Interviewer: What is the target, and where does the binder sit?

Designer: The target is the putative ribonuclease P protein subunit p14 of Stichopus japonicus. The site is a surface of helices and neighbouring strands, and the binder is a 74-residue helical miniprotein. All structures and effects on binding here are computed, with nothing measured.

Interviewer: The target sequence is: MEGEFERIVLKSPQYHYMMVQLDLFGAKANFDSDLFKNLIMKALKGLHGDVGGSISVDIIRFEKKSLKSILRVPSIGLVKVWSALTLYSSHNDKPCHFKVSKVSPHLPSLSVNSRDFTSELLLEKV

The starting binder is: MERDRDELLEEIERRLRDFESNAAVDDDTLEFLASFLRQLRSSSGGGGEFSRRAVRNFLEFVEILRDYLEALFN

Computed backbone of the complex, before any changes:
Amino acid sequence: MEGEFERIVLKSPQYHYMMVQLDLFGAKANFDSDLFKNLIMKALKGLHGDVGGSISVDIIRFEKKSLKSILRVPSIGLVKVWSALTLYSSHNDKPCHFKVSKVSPHLPSLSVNSRDFTSELLLEKV
Amino acid sequence: MERDRDELLEEIERRLRDFESNAAVDDDTLEFLASFLRQLRSSSGGGGEFSRRAVRNFLEFVEILRDYLEALFN
Repeated sequence: MEGEFERIVLKSPQYHYMMVQLDLFGAKANFDSDLFKNLIMKALKGLHGDVGGSISVDIIRFEKKSLKSILRVPSIGLVKVWSALTLYSSHNDKPCHFKVSKVSPHLPSLSVNSRDFTSELLLEKV
Repeated sequence: MERDRDELLEEIERRLRDFESNAAVDDDTLEFLASFLRQLRSSSGGGGEFSRRAVRNFLEFVEILRDYLEALFN
């Protein structure tokens, strides 16, 4: 019992956090967090099928103006989410790209990059 | 001249093969990436800035993923 608990604590975080920004290449769109998540799930299902669509992706933070977000994903689904976002290239026949700028088992983005989300994050609180 | 789509796809294939010999990369990851590569090859969709950008992003991702997984397990 003690050894298993220590192994879990030391090695394998249950979640990873991803800083992701949607680039529409100059096109204007009024994305809210629901549409942003729907696009992510569309990418997962389109590229990974039902396995991808079953991955539990949570939007922890979302900034409408920049289309920047922080995602929480299960660690075992991280590679599928990361690859789906990176490889997804169009929405409704318009170009788009998710830029994944940071991946971490911790929320260092709140402590290191809080300036990029300050106005939005301060209102929502973690 | 910039590398074309077929050259980028060949480079991606070489990188994925290197992962198959690397015990630090799990099989689920390799299977997905290999399936996506096959899909890109079979589409015979060729030209255009978006196609080359998507393939370039794929290559970049594969390289960054290797670095991240090595850091995560070391």

Each step changes the binder and is compared with the reference, the best design so far. What does p.Leu72Ala do?

Designer: Leu72, in binder helix 3, only grazes target His16. The change is expected to reduce affinity and is dropped. No reliable pose emerges, and such a light contact does not explain the loss.

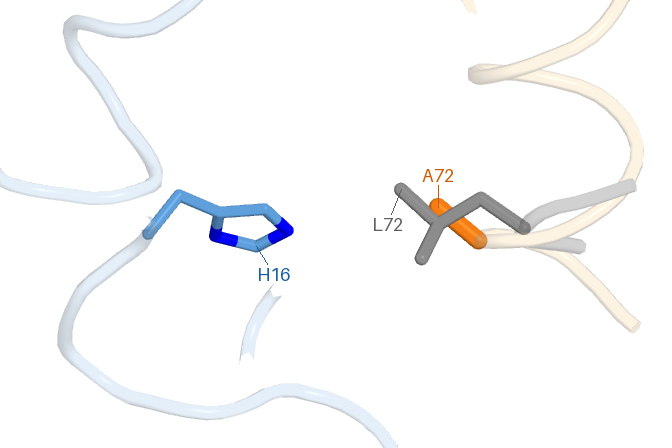
Binder p.Leu72Ala beside target His16, with the old side chain gray, the new one orange and target residues blue. Throughout, dashed lines are the polar contacts of just the one model drawn; only those that persist from model to model count as bonds in the text.

Interviewer: What about p.Thr29Asp?

Designer: Thr29, in binder helix 2, rests against target Val79. Aspartate is predicted to be helpful and enters the reference. It keeps that contact and forms a salt bridge with target Lys80. The pose shifts, bringing binder Tyr68 onto target Leu78 and binder Leu72 onto target Pro105, so both charge pairing and packing may contribute.

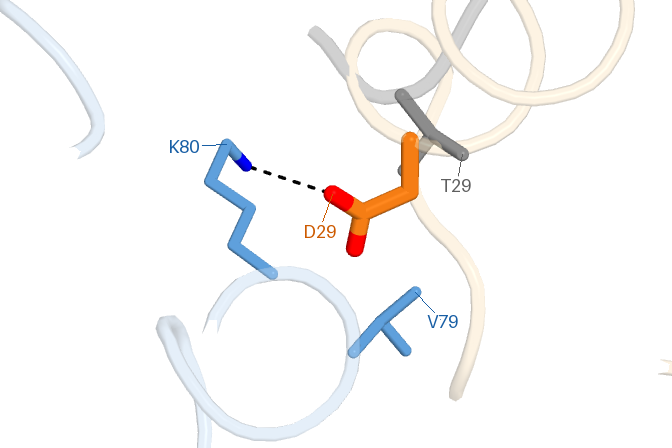
Binder p.Thr29Asp with target Val79 and Lys80.

Interviewer: And p.Phe61Leu?

Designer: Phe61, in binder helix 3, lies against target Trp82, Ser83 and Thr86. Leucine is expected to reduce affinity greatly, so phenylalanine stays. The variant has no dependable pose. Leucine is also hydrophobic, but probably cannot cover this patch as a broad, flat ring does.

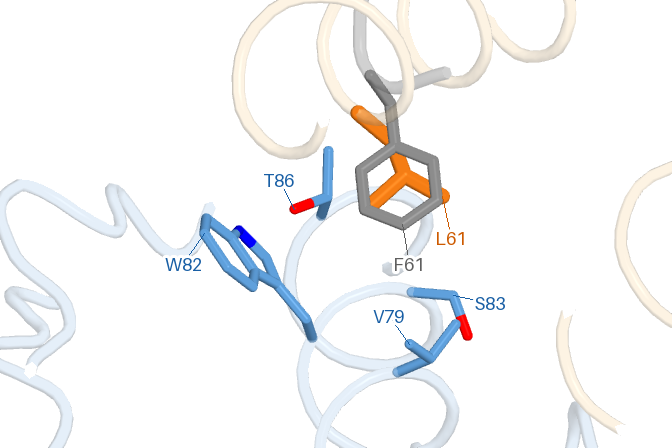
Binder p.Phe61Leu with target Val79, Trp82, Ser83 and Thr86.

Interviewer: How does p.Phe58Ser fare?

Designer: Binder Phe58, one helical turn away, contacts target Leu87. Serine is predicted to be very harmful and is not kept. The binder's placement becomes uncertain, plausibly because a small polar side chain leaves a hole in the hydrophobic packing.

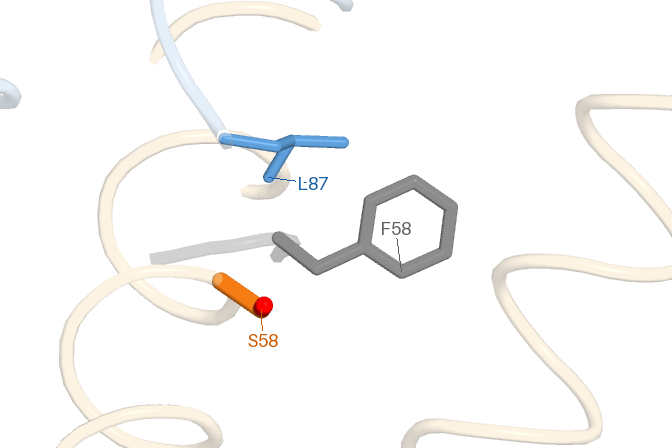
Binder p.Phe58Ser, laid onto the earlier pose, with target Leu87.

Interviewer: What happens with p.Asp29Glu + p.Phe36Ala + p.Glu60Leu + p.Phe61Trp?

Designer: Binder Asp29 meets target Val79 and Lys80, and Phe36, in binder helix 2, meets target Leu47 and Leu87. Binder Glu60 has no steady partner, while Phe61 covers the target's Trp82 patch. The set is expected to reduce affinity sharply, and the reference stands. No convincing pose remains. A cavity at 36 or crowding at 61 could be responsible, but neither is isolated.

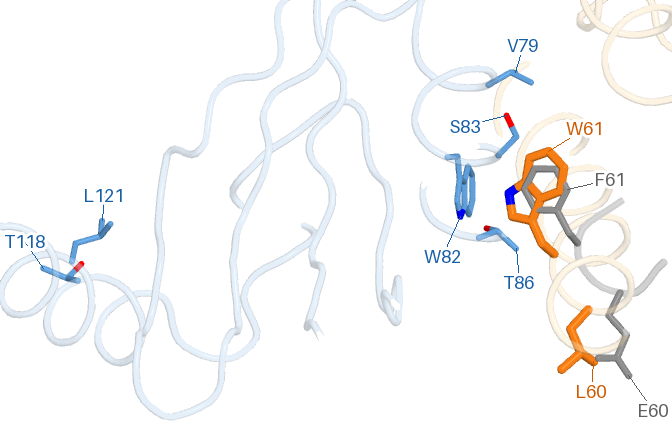
Binder p.Phe61Trp + p.Glu60Leu with target residues including Val79, Trp82, Ser83 and Thr86.

Interviewer: And p.Phe36Leu by itself?

Designer: Binder Phe36 sits against target Leu47 and Leu87. Leucine is expected to enhance affinity greatly and is carried forward. It touches the same pair, but the pose adjusts: binder Phe32 leaves target Leu47 and gains Lys80, and binder Leu33 reaches target Val79. A smaller hydrophobic side chain may let helix 2 settle more comfortably.

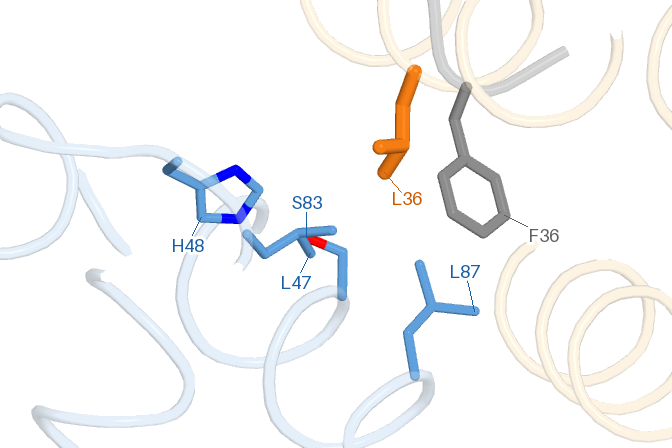
Binder p.Phe36Leu with target Leu47, His48, Ser83 and Leu87.

Interviewer: What does p.Phe32Pro do?

Designer: Phe32, in binder helix 2, now contacts target His48, Val79 and Lys80. Proline is predicted to be harmless, without a gain, so the reference holds. It meets target Leu47 and His48 in a shifted pose. Binder Ala23 picks up target Glu2 and Arg7, and binder Ala24 target Glu6, while binder Leu33 and Leu36 lose their contacts. These gains and losses may cancel.

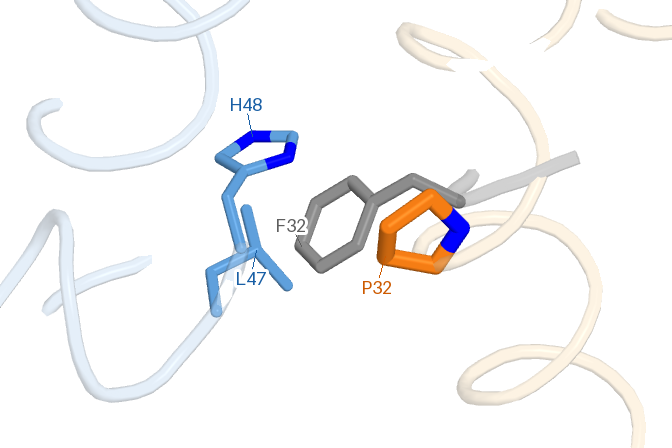
Binder p.Phe32Pro with target Leu47 and His48, the old binder laid onto the new pose.

Interviewer: And p.Phe32Thr?

Designer: This replaces the same ring against target His48, Val79 and Lys80. The change is predicted to be helpful and gives the new reference. Threonine hydrogen-bonds to target Lys80, while binder Leu36 trades target Leu87 for His48. Together with proline, this suggests that the ring is dispensable and that a small hydrogen-bonding group adds something.

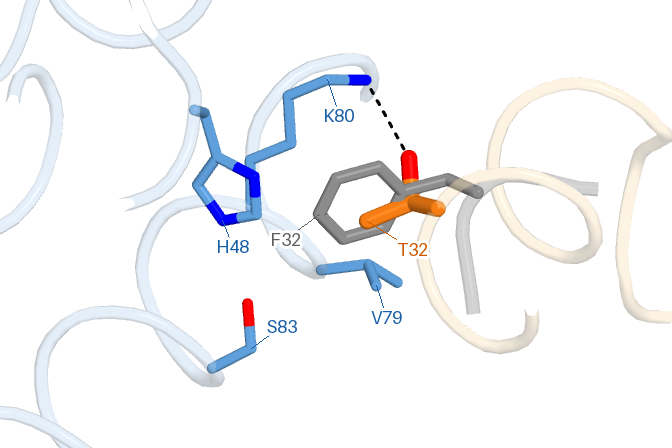
Binder p.Phe32Thr with target His48, Val79, Lys80 and Ser83.

Interviewer: What about p.Leu36Ile?

Designer: Binder Leu36 lies against target Leu47 and His48. Affinity is expected to stay about the same, so leucine remains. Isoleucine keeps both contacts, suggesting that either branching pattern fits. The pose shifts, pairing binder Asp26 and Asp29 with target Lys11 but separating binder Tyr68 from target Leu78.

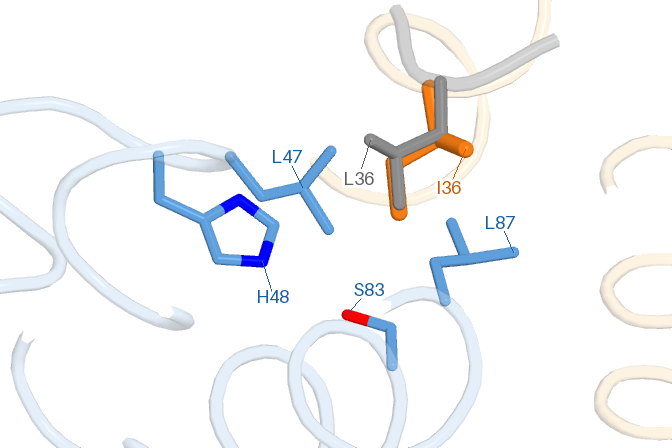
Binder p.Leu36Ile with target Leu47, His48, Ser83 and Leu87.

Interviewer: How does p.Asp27Ala + p.Phe61Met + p.Tyr68His + p.Leu72Met compare?

Designer: Asp27, in binder helix 2, has no lasting contact. Binder Phe61 covers the target's Trp82 patch, and Leu72 touches target Pro105. Binder Tyr68 hydrogen-bonds to target His16 and nestles among that residue, Leu78, Val103, Ser104 and Pro105. The combination is predicted to be very harmful and is discarded. The binder adopts a different pose in which none of the new residues steadily touches the target. Replacing two large aromatic rings is a likely cause, though the changes cannot be separated.

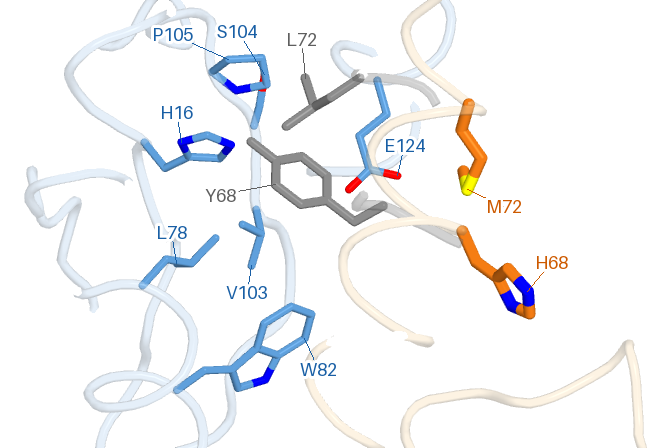
Binder p.Tyr68His + p.Leu72Met with target residues including His16, Leu78, Val103 and Pro105.

Interviewer: And p.Asp29Ser + p.Leu33Gln + p.Leu36Gln + p.Leu65Gln?

Designer: Binder Asp29 and Leu33 touch target Val79, binder Leu36 meets target Leu47 and His48, and Leu65, in binder helix 3, meets target Val79 and Trp82. This step is expected to reduce affinity greatly, leaving the reference in place. There is no trustworthy pose. Glutamine's amide is costly to bury without hydrogen-bond partners, so the set probably makes this face too polar.

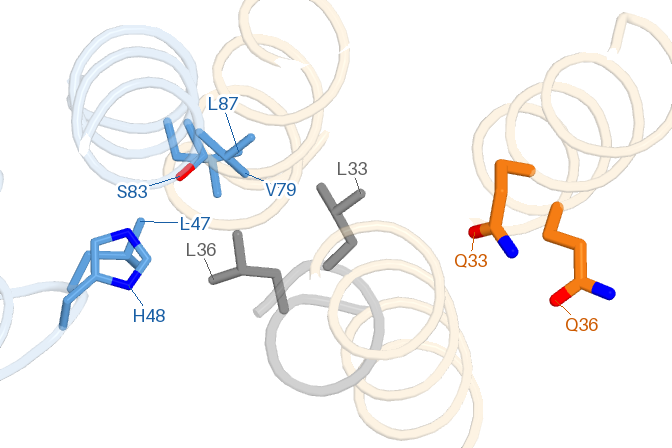
Binder p.Leu36Gln + p.Leu33Gln, laid onto the earlier pose, with target Leu47, His48, Val79, Ser83 and Leu87.

Interviewer: What does p.Tyr68Asp do?

Designer: Tyr68, in binder helix 3, spans target His16, Leu78 and Val103 through Pro105. Aspartate is predicted to be severely harmful, so tyrosine stays. The complex has no well-defined pose. A short, charged side chain presumably cannot replace the ring's packing or reach as far as its hydroxyl.

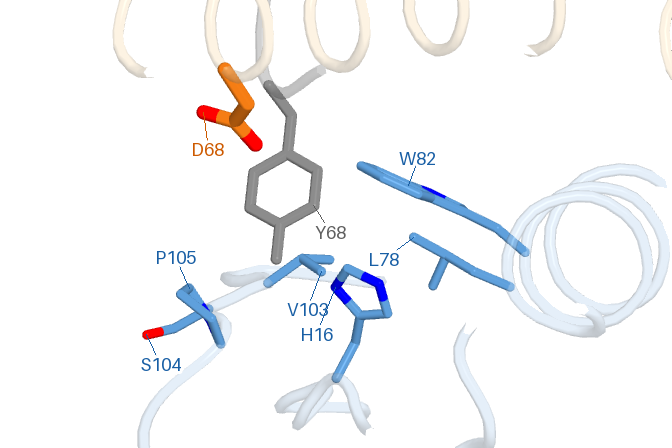
Binder p.Tyr68Asp, laid onto the earlier pose, with target His16, Leu78, Trp82 and Val103 through Pro105.

Interviewer: What about p.Asn57Arg?

Designer: Asn57, in binder helix 3, now just brushes target Thr86 and His97. Arginine is predicted to be harmless but no better, and is not adopted here. It leans on target His97, and binder Leu36 regains target Leu87, apparently to little effect.

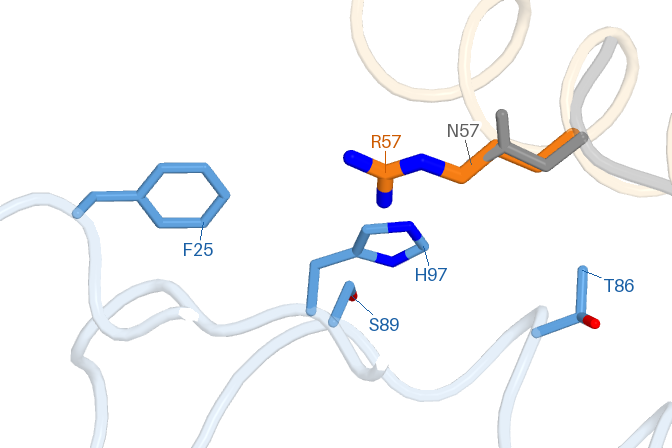
Binder p.Asn57Arg with target Phe25, Thr86, Ser89 and His97.

Interviewer: And p.Gln39Ile?

Designer: Gln39, in binder helix 2, makes glancing contact with target Leu47. Expected affinity is essentially unchanged, and glutamine remains. Isoleucine finds no steady partner, so its hydrophobic surface probably goes unused.

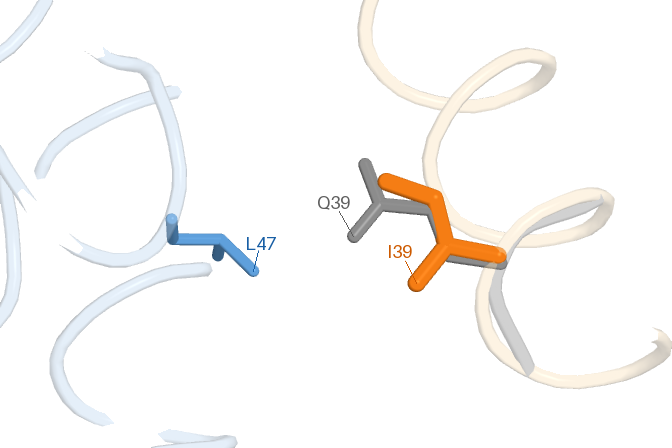
Binder p.Gln39Ile with target Leu47.

Interviewer: What comes of p.Leu36Ile + p.Gln39Asp + p.Ala54Tyr + p.Phe58Val?

Designer: Binder Leu36 contacts target Leu47 and His48, and Gln39 skims target Leu47. In binder helix 3, Ala54 lightly touches target Leu87 and Phe58 rests on it. Together the changes are predicted to be very harmful, and none is kept. The pose becomes unreliable. Since isoleucine at 36 is tolerated alone, suspicion falls on the others, perhaps lost packing at 58 or crowding at 54.

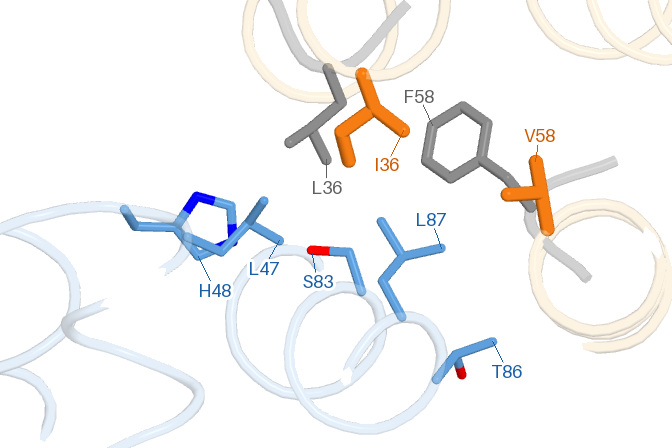
Binder p.Leu36Ile + p.Phe58Val with target Leu47, His48, Ser83, Thr86 and Leu87.

Interviewer: And p.Thr32Ser + p.Leu40Glu + p.Ala54Val + p.Leu65Pro?

Designer: Binder Thr32 hydrogen-bonds to target Lys80, binder Leu40 and Ala54 graze target Leu87, and binder Leu65 sits against target Val79 and Trp82. The set is expected to reduce affinity steeply, so the reference holds. No clear pose results. Proline may disrupt helix 3, and glutamate may put charge in hydrophobic surroundings, but this step cannot distinguish the causes.

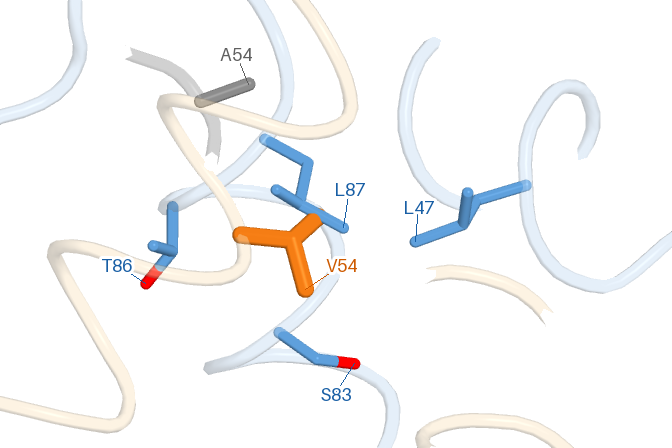
Binder p.Ala54Val, laid onto the earlier pose, with target Leu47, Ser83, Thr86 and Leu87.

Interviewer: What about p.Leu36Val + p.Glu49Arg + p.Asn57Arg + p.Ile64Arg?

Designer: Binder Leu36 meets target Leu47 and His48, while Glu49, in a binder loop, has no stable contact. In binder helix 3, Asn57 brushes target Thr86 and His97, and Ile64 lies on target Trp82. The combination is expected to enhance affinity and becomes the reference.

Binder Val36 keeps target Leu47, Arg49 hydrogen-bonds to the backbone of target Gly46, and Arg57 rests on target His97. Binder Arg64 retains target Trp82 and hydrogen-bonds to the backbone of target Val100. The pose shifts, giving binder Asp26 and Asp29 salt bridges with target Lys11. Arginine's long reach may help, but no single change can take the credit.

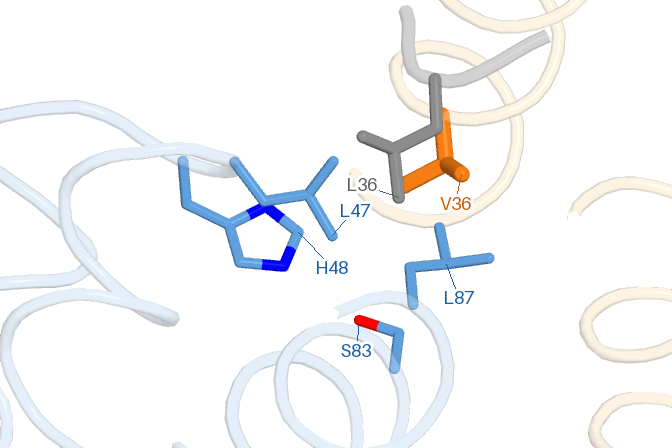
Binder p.Leu36Val with target Leu47, His48, Ser83 and Leu87.

Interviewer: And p.Arg64Ile?

Designer: This reverts the binder arginine that touches target Trp82 and Val100. It is predicted to be harmless, with no gain, so arginine stays. Isoleucine still contacts target Trp82, but the backbone hydrogen bond disappears. As the pose shifts, the salt bridges to target Lys11 go too, binder Tyr68 leaves target Leu10, and binder Leu40 gains target Leu87. Arg64 therefore seems unnecessary for the previous improvement.

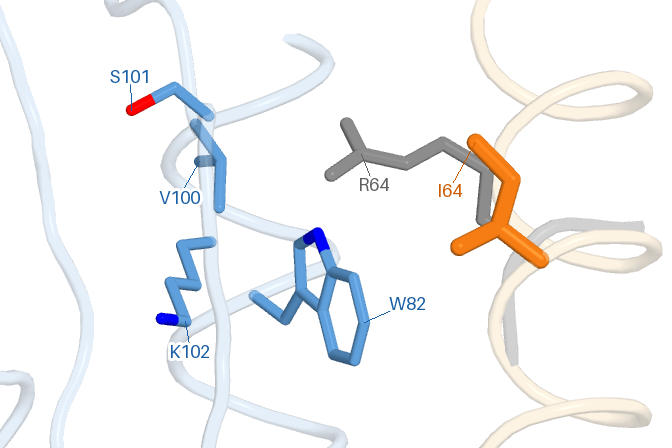
Binder p.Arg64Ile with target Trp82, Val100, Ser101 and Lys102.

Interviewer: Which design is best overall?

Designer: It carries p.Thr29Asp + p.Phe32Thr + p.Phe36Val + p.Glu49Arg + p.Asn57Arg + p.Ile64Arg. Together these are expected to enhance affinity greatly over the start, and the interface is modelled with confidence.

Its sequence is: MERDRDELLEEIERRLRDFESNAAVDDDDLETLASVLRQLRSSSGGGGRFSRRAVRRFLEFVERLRDYLEALFN

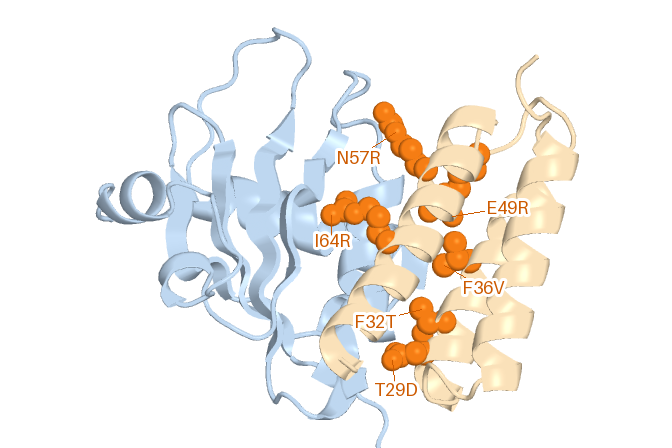
The whole final complex, with the target pale blue, the binder pale orange and side chains that differ from the start as orange spheres.

Interviewer: What does this target want from a binder?

Designer: The predictions favor an aromatic face on binder helix 3: Phe58 against target Leu87, Phe61 over target Trp82, Ser83 and Thr86, and Tyr68 hydrogen-bonded to target His16 beside target Val103 through Pro105. They also prefer leucine to alanine at binder position 72.

On binder helix 2, they favor a medium-sized aliphatic residue at 36, facing target Leu47. Leucine and isoleucine are comparable, while valine is supported only in combination. Near target Val79 and Lys80, they favor binder Asp29 and Thr32. Binder positions 39, 57 and 64 appear more permissive.

They argue against shrinking the helix 3 aromatics or keeping bulky phenylalanines at 32 and 36. Making binder positions 33, 36 and 65 polar, or putting proline in helix 3, also looks unfavorable, although that evidence comes only from combined changes.